# Fitting a minibinder to a viral MORN repeat protein

The surface our binder covers is a stretch of beta strands and adjoining loops, where aromatic side chains lie among charged ones. It belongs to our target, a MORN repeat-containing protein from Marseilleviridae.

Here is the target: METFLSNKEILPFLLTTDVEVREEEIKREIPSKVQAFWSREPVDVLLLYKRKSTFSFRKGTNIKHGPFSSVIEHGRKRGNGPEIYNKLTRVRGRYVDGKLEGEKEETFYFLKRGEEFVLCGTTTTTYKRGVKHGMQTVKNSEDRVVTRLYQNGEKDKETQQ

And here is the 74-residue minibinder we start from: MILTKKELKEFAKELAKDKDIEKRPPIKVTVKNDDGTTTKGYVIVDYDPDSKVGLIFFVDEKGDFTFLEMVDLD

A model of the two together, with the target as the first chain:
Amino acid sequence: METFLSNKEILPFLLTTDVEVREEEIKREIPSKVQAFWSREPVDVLLLYKRKSTFSFRKGTNIKHGPFSSVIEHGRKRGNGPEIYNKLTRVRGRYVDGKLEGEKEETFYFLKRGEEFVLCGTTTTTYKRGVKHGMQTVKNSEDRVVTRLYQNGEKDKETQQ
Amino acid sequence: MILTKKELKEFAKELAKDKDIEKRPPIKVTVKNDDGTTTKGYVIVDYDPDSKVGLIFFVDEKGDFTFLEMVDLD
């Protein structure tokens, strides 16, 4: 699955600012214990994390500026067994001079039977100068919505619809 | 416990209200299907500490997952 910024997302920055787009890939393995359906006790696994991102930068710098998107795959490996990736998260947002700004959207999927992804839900969080500030909505696949309000990084209210 | 598919979904919604949901062991459940057959399995929570989101599934004895609910634990 590829991470691309659409023309609608990037073109305004290219026309009005000196912005360049770069791709990044990160892989991590984390020793952990997870609950399995065949065991009362947590079992030892390696948690697998793979992120492919497209970021916008001020040209000639390492300062993130403009839209970004990421695809994150989560998986597990037990012992010397196969790597199994069964969750996918899509992230879209934007930076202004190195800090998150505006809405950041995260969409969570689960891989069902082979390679069919099932939508689990979406979280939209509002940022101002790198901190949560404004509305956050959490929407599951059945369109039930929980709304929270953040002020300068602190949770204020939660409303369920 | 024995639940219909509708009751299983409602059980997951109630389970999602538990502040310690990520620490719960698997919960043994038997699902009564519309055709009168039953399916044995477990309700589990798959928690991601980075996103702080928990996904609640029913997993049958064949290893087939059915998504039930998402909870944000942030």
């Amino acid at each position: 699955m590829e991470t691309f910024l659409s023309n609608k997302e990037i073109l305004p920055f290219l026309l009005t600012t000196d912005v360049e787009v770069r791709e990044e890939e990160i892989k991590r393995e984390i020793p952990s214990k997870v609950q399995a359906f065949w065991s009362r006790e947590p079992v030892d696994v390696l948690l697998l994390y793979k992120r492919k991102s497209t970021f916008s930068f001020r040209k000639g710098t390492n300062i993130k500026h403009g839209p970004f998107s990421s695809v994150i795959e989560h998986g597990r490996k037990r012992g010397n067994g196969p790597e199994i990736y069964n969750k996918l998260t899509r992230v879209r947002g934007r930076y202004v001079d190195g800090k998150l700004e505006g809405e950041k959207e995260e969409t969570f999927y689960f891989l069902k039977r082979g390679e069919e992804f099932v939508l689990c839900g979406t979280t939209t969080t509002t940022y101002k100068r790198g901190v949560k500030h404004g509305m956050q909505t959490v929407k599951n696949s059945e369109d039930r919505v929980v709304t929270r309000l953040y002020q300068n990084g602190e949770k204020d209210k939660e409303t369920q619809q | 416990m024995i639940l219909t598919k509708k009751e299983l979904k409602e059980f997951a919604k109630e389970l999602a209200k538990d502040k310690d949901i990520e620490k719960r062991p698997p919960i043994k459940v038997t699902v009564k299907n519309d055709d009168g057959t039953t399916t044995k399995g477990y309700v589990i929570v798959d928690y991601d500490p980075d996103s702080k989101v928990g996904l609640i599934f029913f997993v049958d004895e064949k290893g087939d997952f059915t998504f039930l609910e998402m909870v944000d634990l942030d």

Every structure and every effect on binding we discuss is computed, not measured. A script chooses the swaps, and each variant is built on and compared with the best design so far, which we call the baseline.

## 1. Y42L and E69A

We begin with Y42L and E69A. The predicted verdict is a roughly equivalent binder, so the baseline stands. On binder strand 2, leucine keeps the tyrosine's contact with target F37 and adds A36. On strand 4, alanine gives up the glutamate's hydrogen bond to target N140 and salt bridge with R144. Either those polar links matter little, or the swaps offset each other.

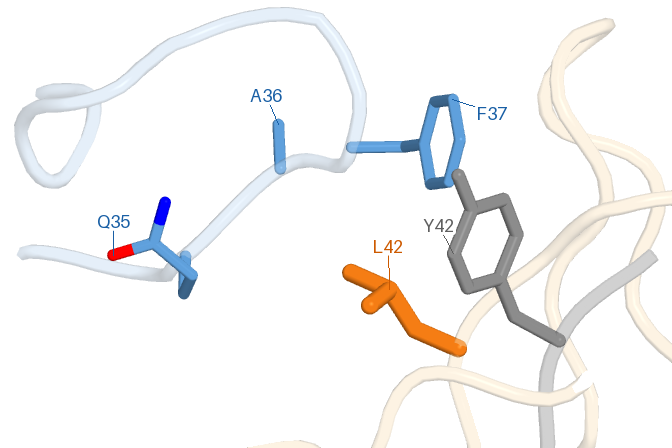
Y42L beside target Q35, A36 and F37, with the old side chain gray, the new one orange and the target's residues blue. The close-ups each come from a single predicted structure, whose polar contacts are dashed; the text goes by what most predictions agree on, which may be fewer bonds.

## 2. F67Y

With F67Y, binding is expected to decrease from the baseline. The phenylalanine, on binder strand 4, rests against target C120; with tyrosine, the binder cannot be placed reliably. Tyrosine adds only a hydroxyl, so perhaps this nonpolar spot has no room or partner for one.

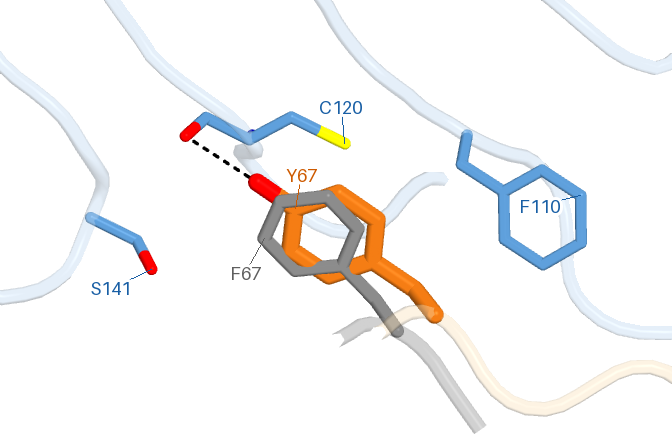
F67Y near target F110, C120 and S141.

## 3. D46W and G63D

It would seem that D46W with G63D leaves predicted affinity higher, and both enter the baseline. On binder strand 2, tryptophan loses the aspartate's salt bridge with target K87, but still lies against that lysine and reaches H74. On strand 4, where glycine has no lasting contact, aspartate pairs with target R76 and R78. Binder F57 also meets target K87. The gain could come from packing, charge pairing or both.

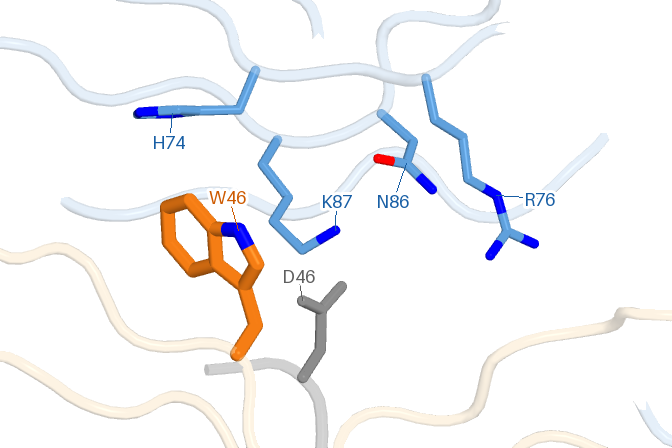
D46W among target H74, R76, N86 and K87.

## 4. E69Y

Next comes E69Y. The prediction is an improved binder, and we carry it forward. The glutamate's hydrogen bond to target N140 and salt bridge with R144 give way to a ring lying against N140. Along the same strand, binder F67 picks up target V118, and binder M70 picks up target C120. Closer packing here may be worth more than an exposed charge pair.

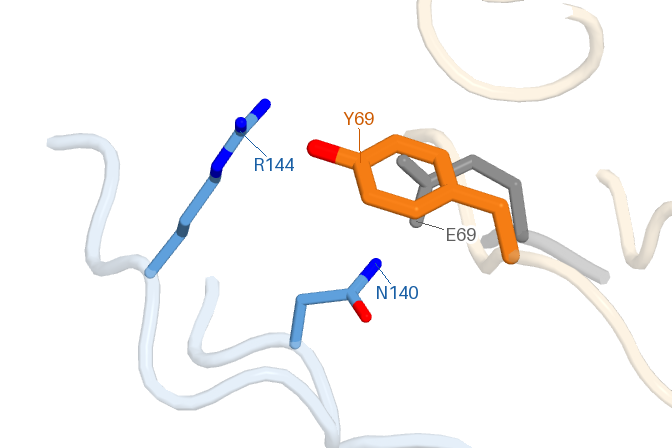
E69Y beside target N140 and R144.

## 5. F57L and Y69T

Once we make F57L and Y69T, binding is expected to fall far below the baseline. On binder strand 3, leucine keeps the phenylalanine's contact with target F110 but loses K87. Threonine only grazes target N140. New contacts, from binder W46 to target G75 and N86 and from binder L55 to target K87, apparently cannot make up for the missing rings.

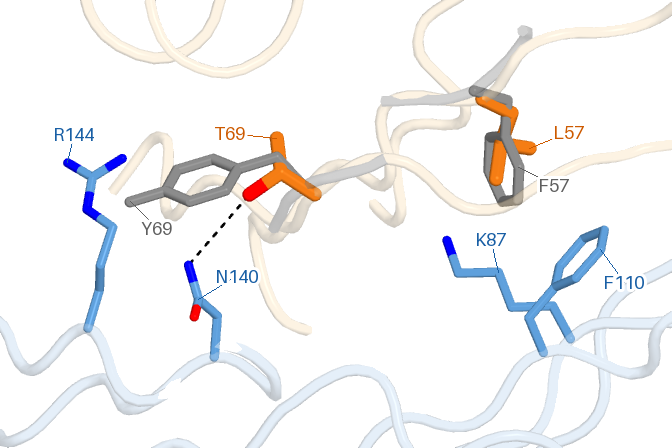
F57L and Y69T with target K87, F110, N140 and R144.

## 6. F67Y and M70Q

F67Y with M70Q appears to leave modelled affinity much lower, so we keep neither. In the baseline, binder F67 touches target V118 and C120, while binder M70 lies across target F108, C120 and G121 and makes a backbone hydrogen bond to N140. The variant has no trustworthy arrangement to inspect, but both swaps bring polar groups to a largely nonpolar patch, a plausible cost.

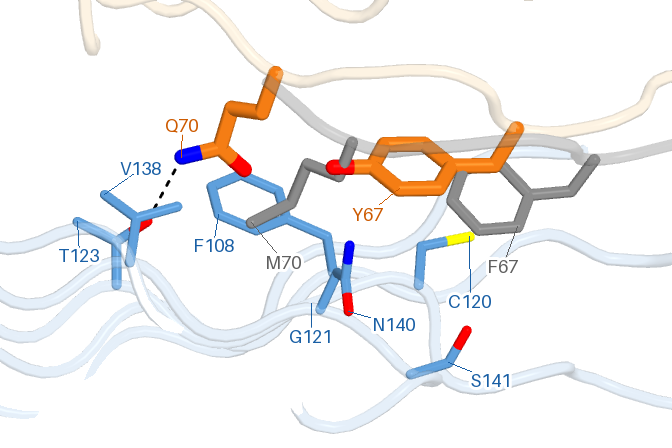
M70Q and F67Y near target F108, C120, G121 and N140.

## 7. Y42F and S51K

Now take Y42F with S51K. The computed verdict is an impaired binder, and the baseline holds. Phenylalanine keeps target F37 and adds Q35 and A36. In a binder loop, lysine keeps the serine's contact with target F108 and forms a salt bridge with E106. These look like gains, so the contacts do not explain the result.

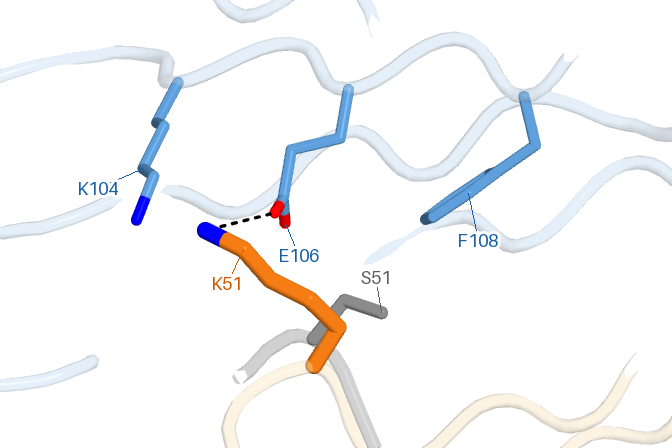
S51K beside target K104, E106 and F108.

## 8. Y42Q and W46D

With Y42Q and W46D, binding is expected to increase, giving us a new baseline. Glutamine rests on target F37 as tyrosine does, and the restored aspartate trades contact with target H74 for the K87 salt bridge. Binder D50 pairs with target R28, and binder L55 replaces F57 against target K87. We cannot divide the credit, but the tryptophan is evidently dispensable here.

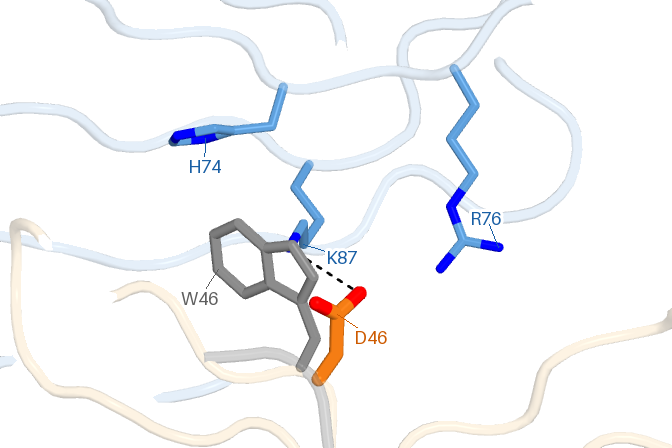
W46D among target H74, R76 and K87.

## 9. Q42Y and Y69E

It would seem that Q42Y with Y69E leaves predicted affinity lower, so both are set aside. Binder position 42 touches target F37 either way. Glutamate keeps a hydrogen bond to target N140 but lacks the ring's packing, and binder D63 loses target R78. This fits the earlier preference for tyrosine at 69, although position 42 may contribute.

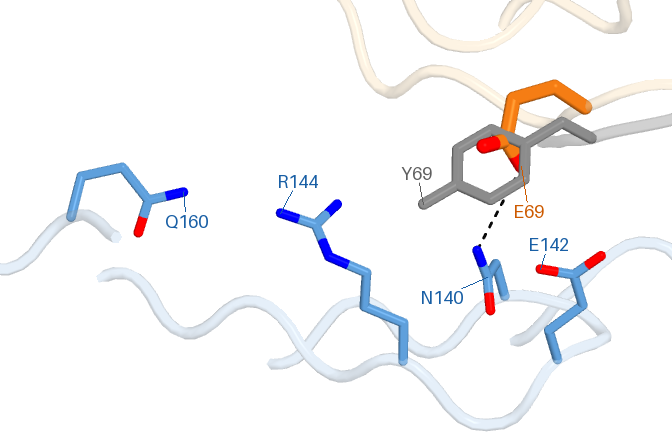
Y69E with target N140, E142, R144 and Q160.

## 10. D48P and D74L

For D48P with D74L, the prediction is a weaker binder, and we keep the baseline. On binder strand 2, the aspartate only brushes target H74, whereas proline settles against H74 and F108. At the binder's C-terminus, leucine loses the salt bridge with target K132, and the backbone hydrogen bond moves from target K155 to R148. Losing an acid in these basic surroundings may be the cost, though contacts also shift elsewhere.

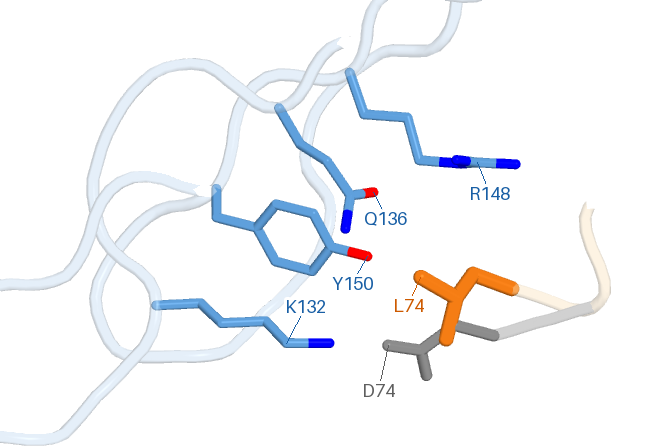
D74L near target K132, Q136, R148 and Y150.

## 11. F65G and Y69D

Once F65G and Y69D are in place, binding is expected to drop sharply from the baseline. Binder F65, on strand 4, lies against target F110 and makes a backbone hydrogen bond to K112; glycine hardly reaches either. Aspartate at 69 keeps a hydrogen bond to target N140 and gains a salt bridge with R144, but loses the packing. A charge pair seems poor compensation for the rings, and glycine may also loosen the strand.

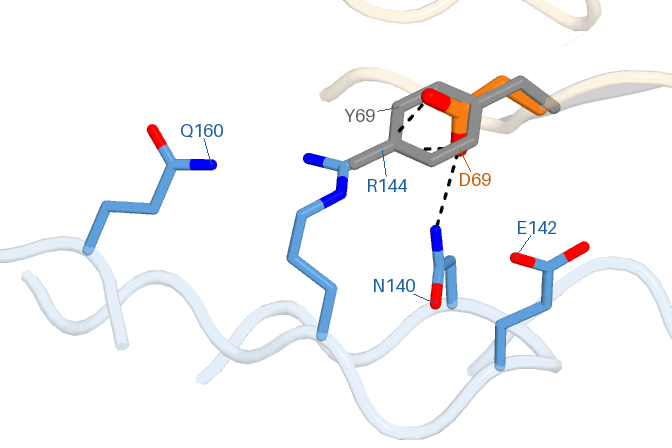
Y69D with target N140, E142, R144 and Q160.

## 12. S51Y

S51Y appears to leave computed affinity lower, so the serine stays. Tyrosine retains target F108 and adds E106, while binder D46 stops packing against target K87 and binder D50 loses target R28. Other contacts form, so the cause is unclear. Still, both variants with a larger residue at 51 fare worse, hinting that this loop prefers a small one.

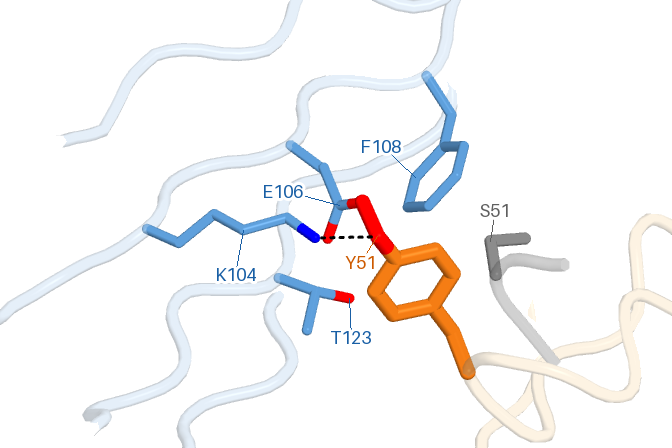
S51Y beside target K104, E106, F108 and T123.

## 13. F65A and F67L

Consider F65A with F67L. The predicted verdict is an impaired binder, and neither swap is kept. Alanine preserves the backbone hydrogen bond to target K112 but lets go of F110. Leucine holds on to target C120 and exchanges V118 for F110. Binder D72 and D74 gain hydrogen bonds, yet the smaller side chains probably cover the nonpolar patch less well than the rings.

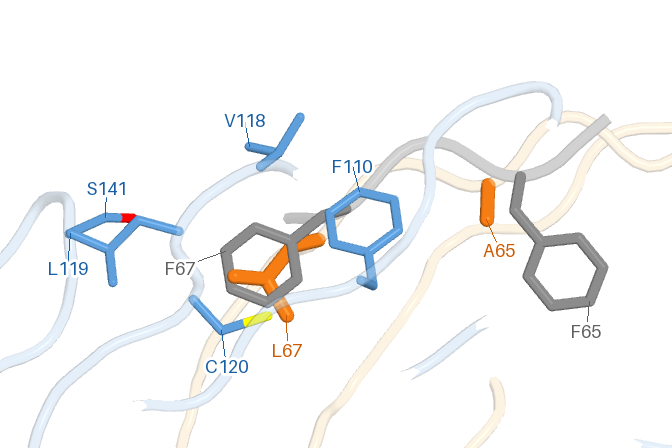
F67L and F65A near target F110, V118 and C120.

## 14. L55F

With L55F, binding is expected to increase, and the swap joins the baseline. On binder strand 3, leucine touches target K87 and C120; phenylalanine keeps both and extends to F108. Binder F57, F67 and M70 gain packing against target K87, F110 and N140, respectively. The broader ring seems to fill out the nonpolar center, outweighing the lost salt bridge between binder D50 and target R28.

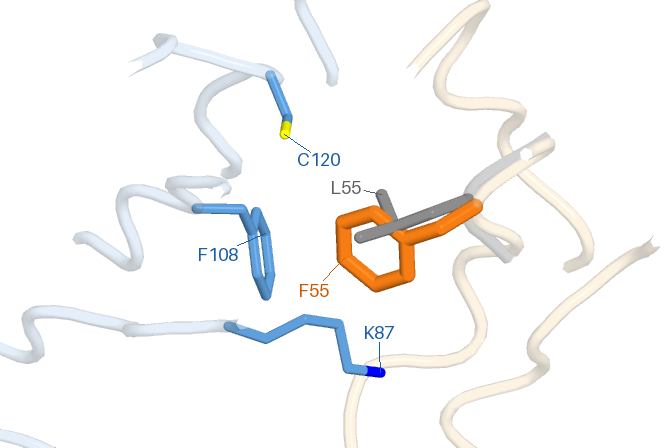
L55F among target K87, F108 and C120.

## 15. Q42L and M70Q

It would seem that Q42L with M70Q leaves predicted affinity far lower, so the baseline stands. Leucine adds target A36 to the F37 contact. At 70, methionine's packing across target F108, C120, G121 and N140 gives way to a hydrogen bond with the G121 backbone. Since leucine at 42 also appears in our neutral first variant, suspicion falls on the polar glutamine at 70, though no variant isolates it.

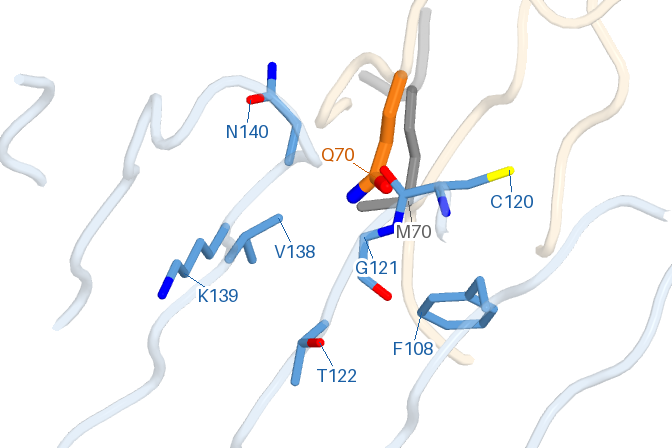
M70Q with target F108, C120, G121 and N140.

## 16. F65L and F67R

We turn to F65L with F67R. The prediction is a severely impaired binder, and we discard both. In the baseline, binder F65 leans on target R76 and F110, and binder F67 on target F110 and C120. The variant's placement is too uncertain to read contacts from. Putting arginine's charge on a nonpolar patch is a likely penalty, and shrinking position 65 may add to it.

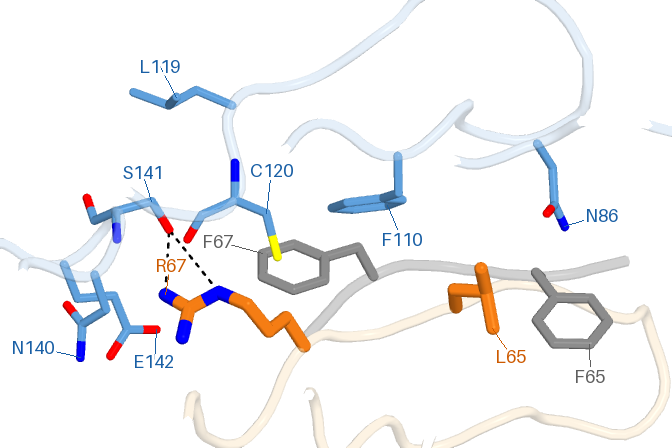
F67R and F65L near target F110, L119 and C120.

## 17. D74K

Once D74K is made, binding is expected to fall well below the baseline, a large loss. The binder's terminal aspartate forms salt bridges and backbone hydrogen bonds with target R148 and K155, plus a hydrogen bond to Y150. Lysine merely skims target R148 and K155. Reversing the charge presumably turns attraction into repulsion.

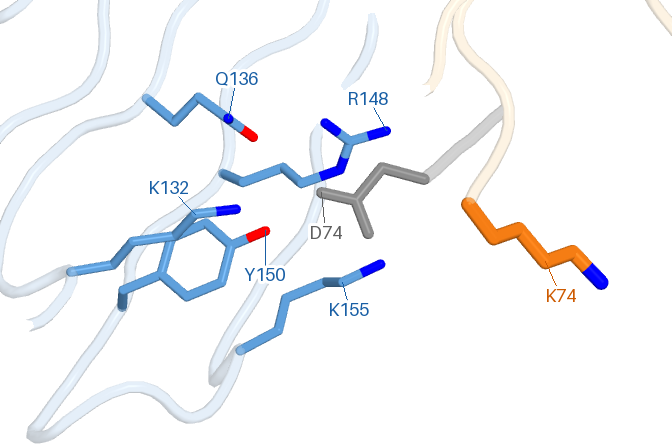
D74K among target K132, R148, Y150 and K155.

## 18. K13R and G41F

K13R with G41F appears to leave modelled affinity much lower, and neither is kept. Binder K13, on helix 1, packs and pairs with target E142, while binder G41, on strand 2, just grazes target F37. No dependable complex emerges for the variant. Arginine preserves the charge, so crowding by the new ring at 41 is the likelier cause, but that remains a guess.

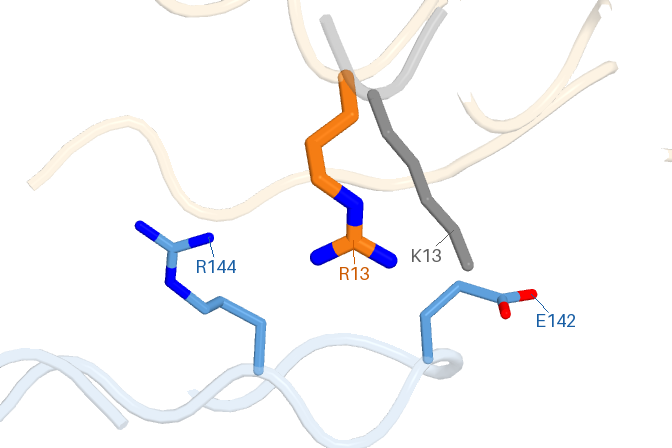
K13R beside target E142 and R144, with the variant laid onto the baseline's pose.

## What this target wants from a binder

Our best design is variant 14, which differs from the start by Y42Q, L55F, G63D and E69Y and is predicted to bind far better.

Here is its sequence: MILTKKELKEFAKELAKDKDIEKRPPIKVTVKNDDGTTTKGQVIVDYDPDSKVGFIFFVDEKDDFTFLYMVDLD

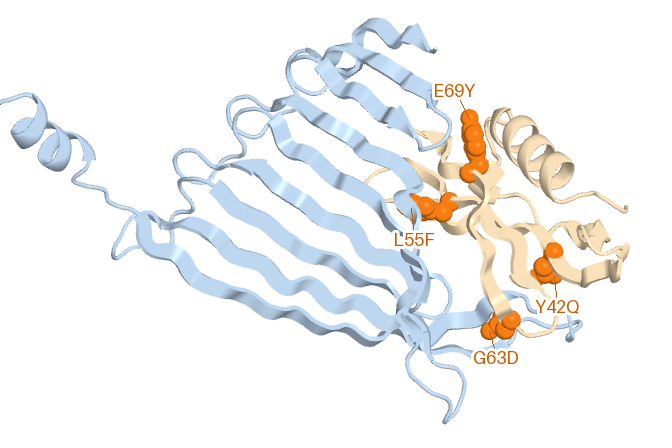
The whole final complex, with the target pale blue, the binder pale orange and side chains that differ from the start as orange spheres.

The predictions favor a broad nonpolar center over target F108, F110 and C120, supplied by phenylalanines at binder positions 55, 57, 65 and 67 and methionine at 70. Beside it, they favor tyrosine at binder 69, against target N140. Single swaps support the choices at 55, 67 and 69; the others rest on paired swaps.

Around that center, the predictions favor complementary charge, most clearly binder D74 against target R148 and K155. In the modelled complex, binder D46 also pairs with target K87, D63 with target R76 and R78, D64 with target R113, and D72 with target R148, while binder K9 and K13 meet target E142. Glutamine at binder 42 is enough to cover target F37.

On the binder, the predictions argue against polar or charged groups at 67 and 70, shrinking the central rings, a positive charge at 74 and, less certainly, bulk at 41 or 51. An added salt bridge or hydrogen bond deserves caution whenever it comes at the cost of central packing.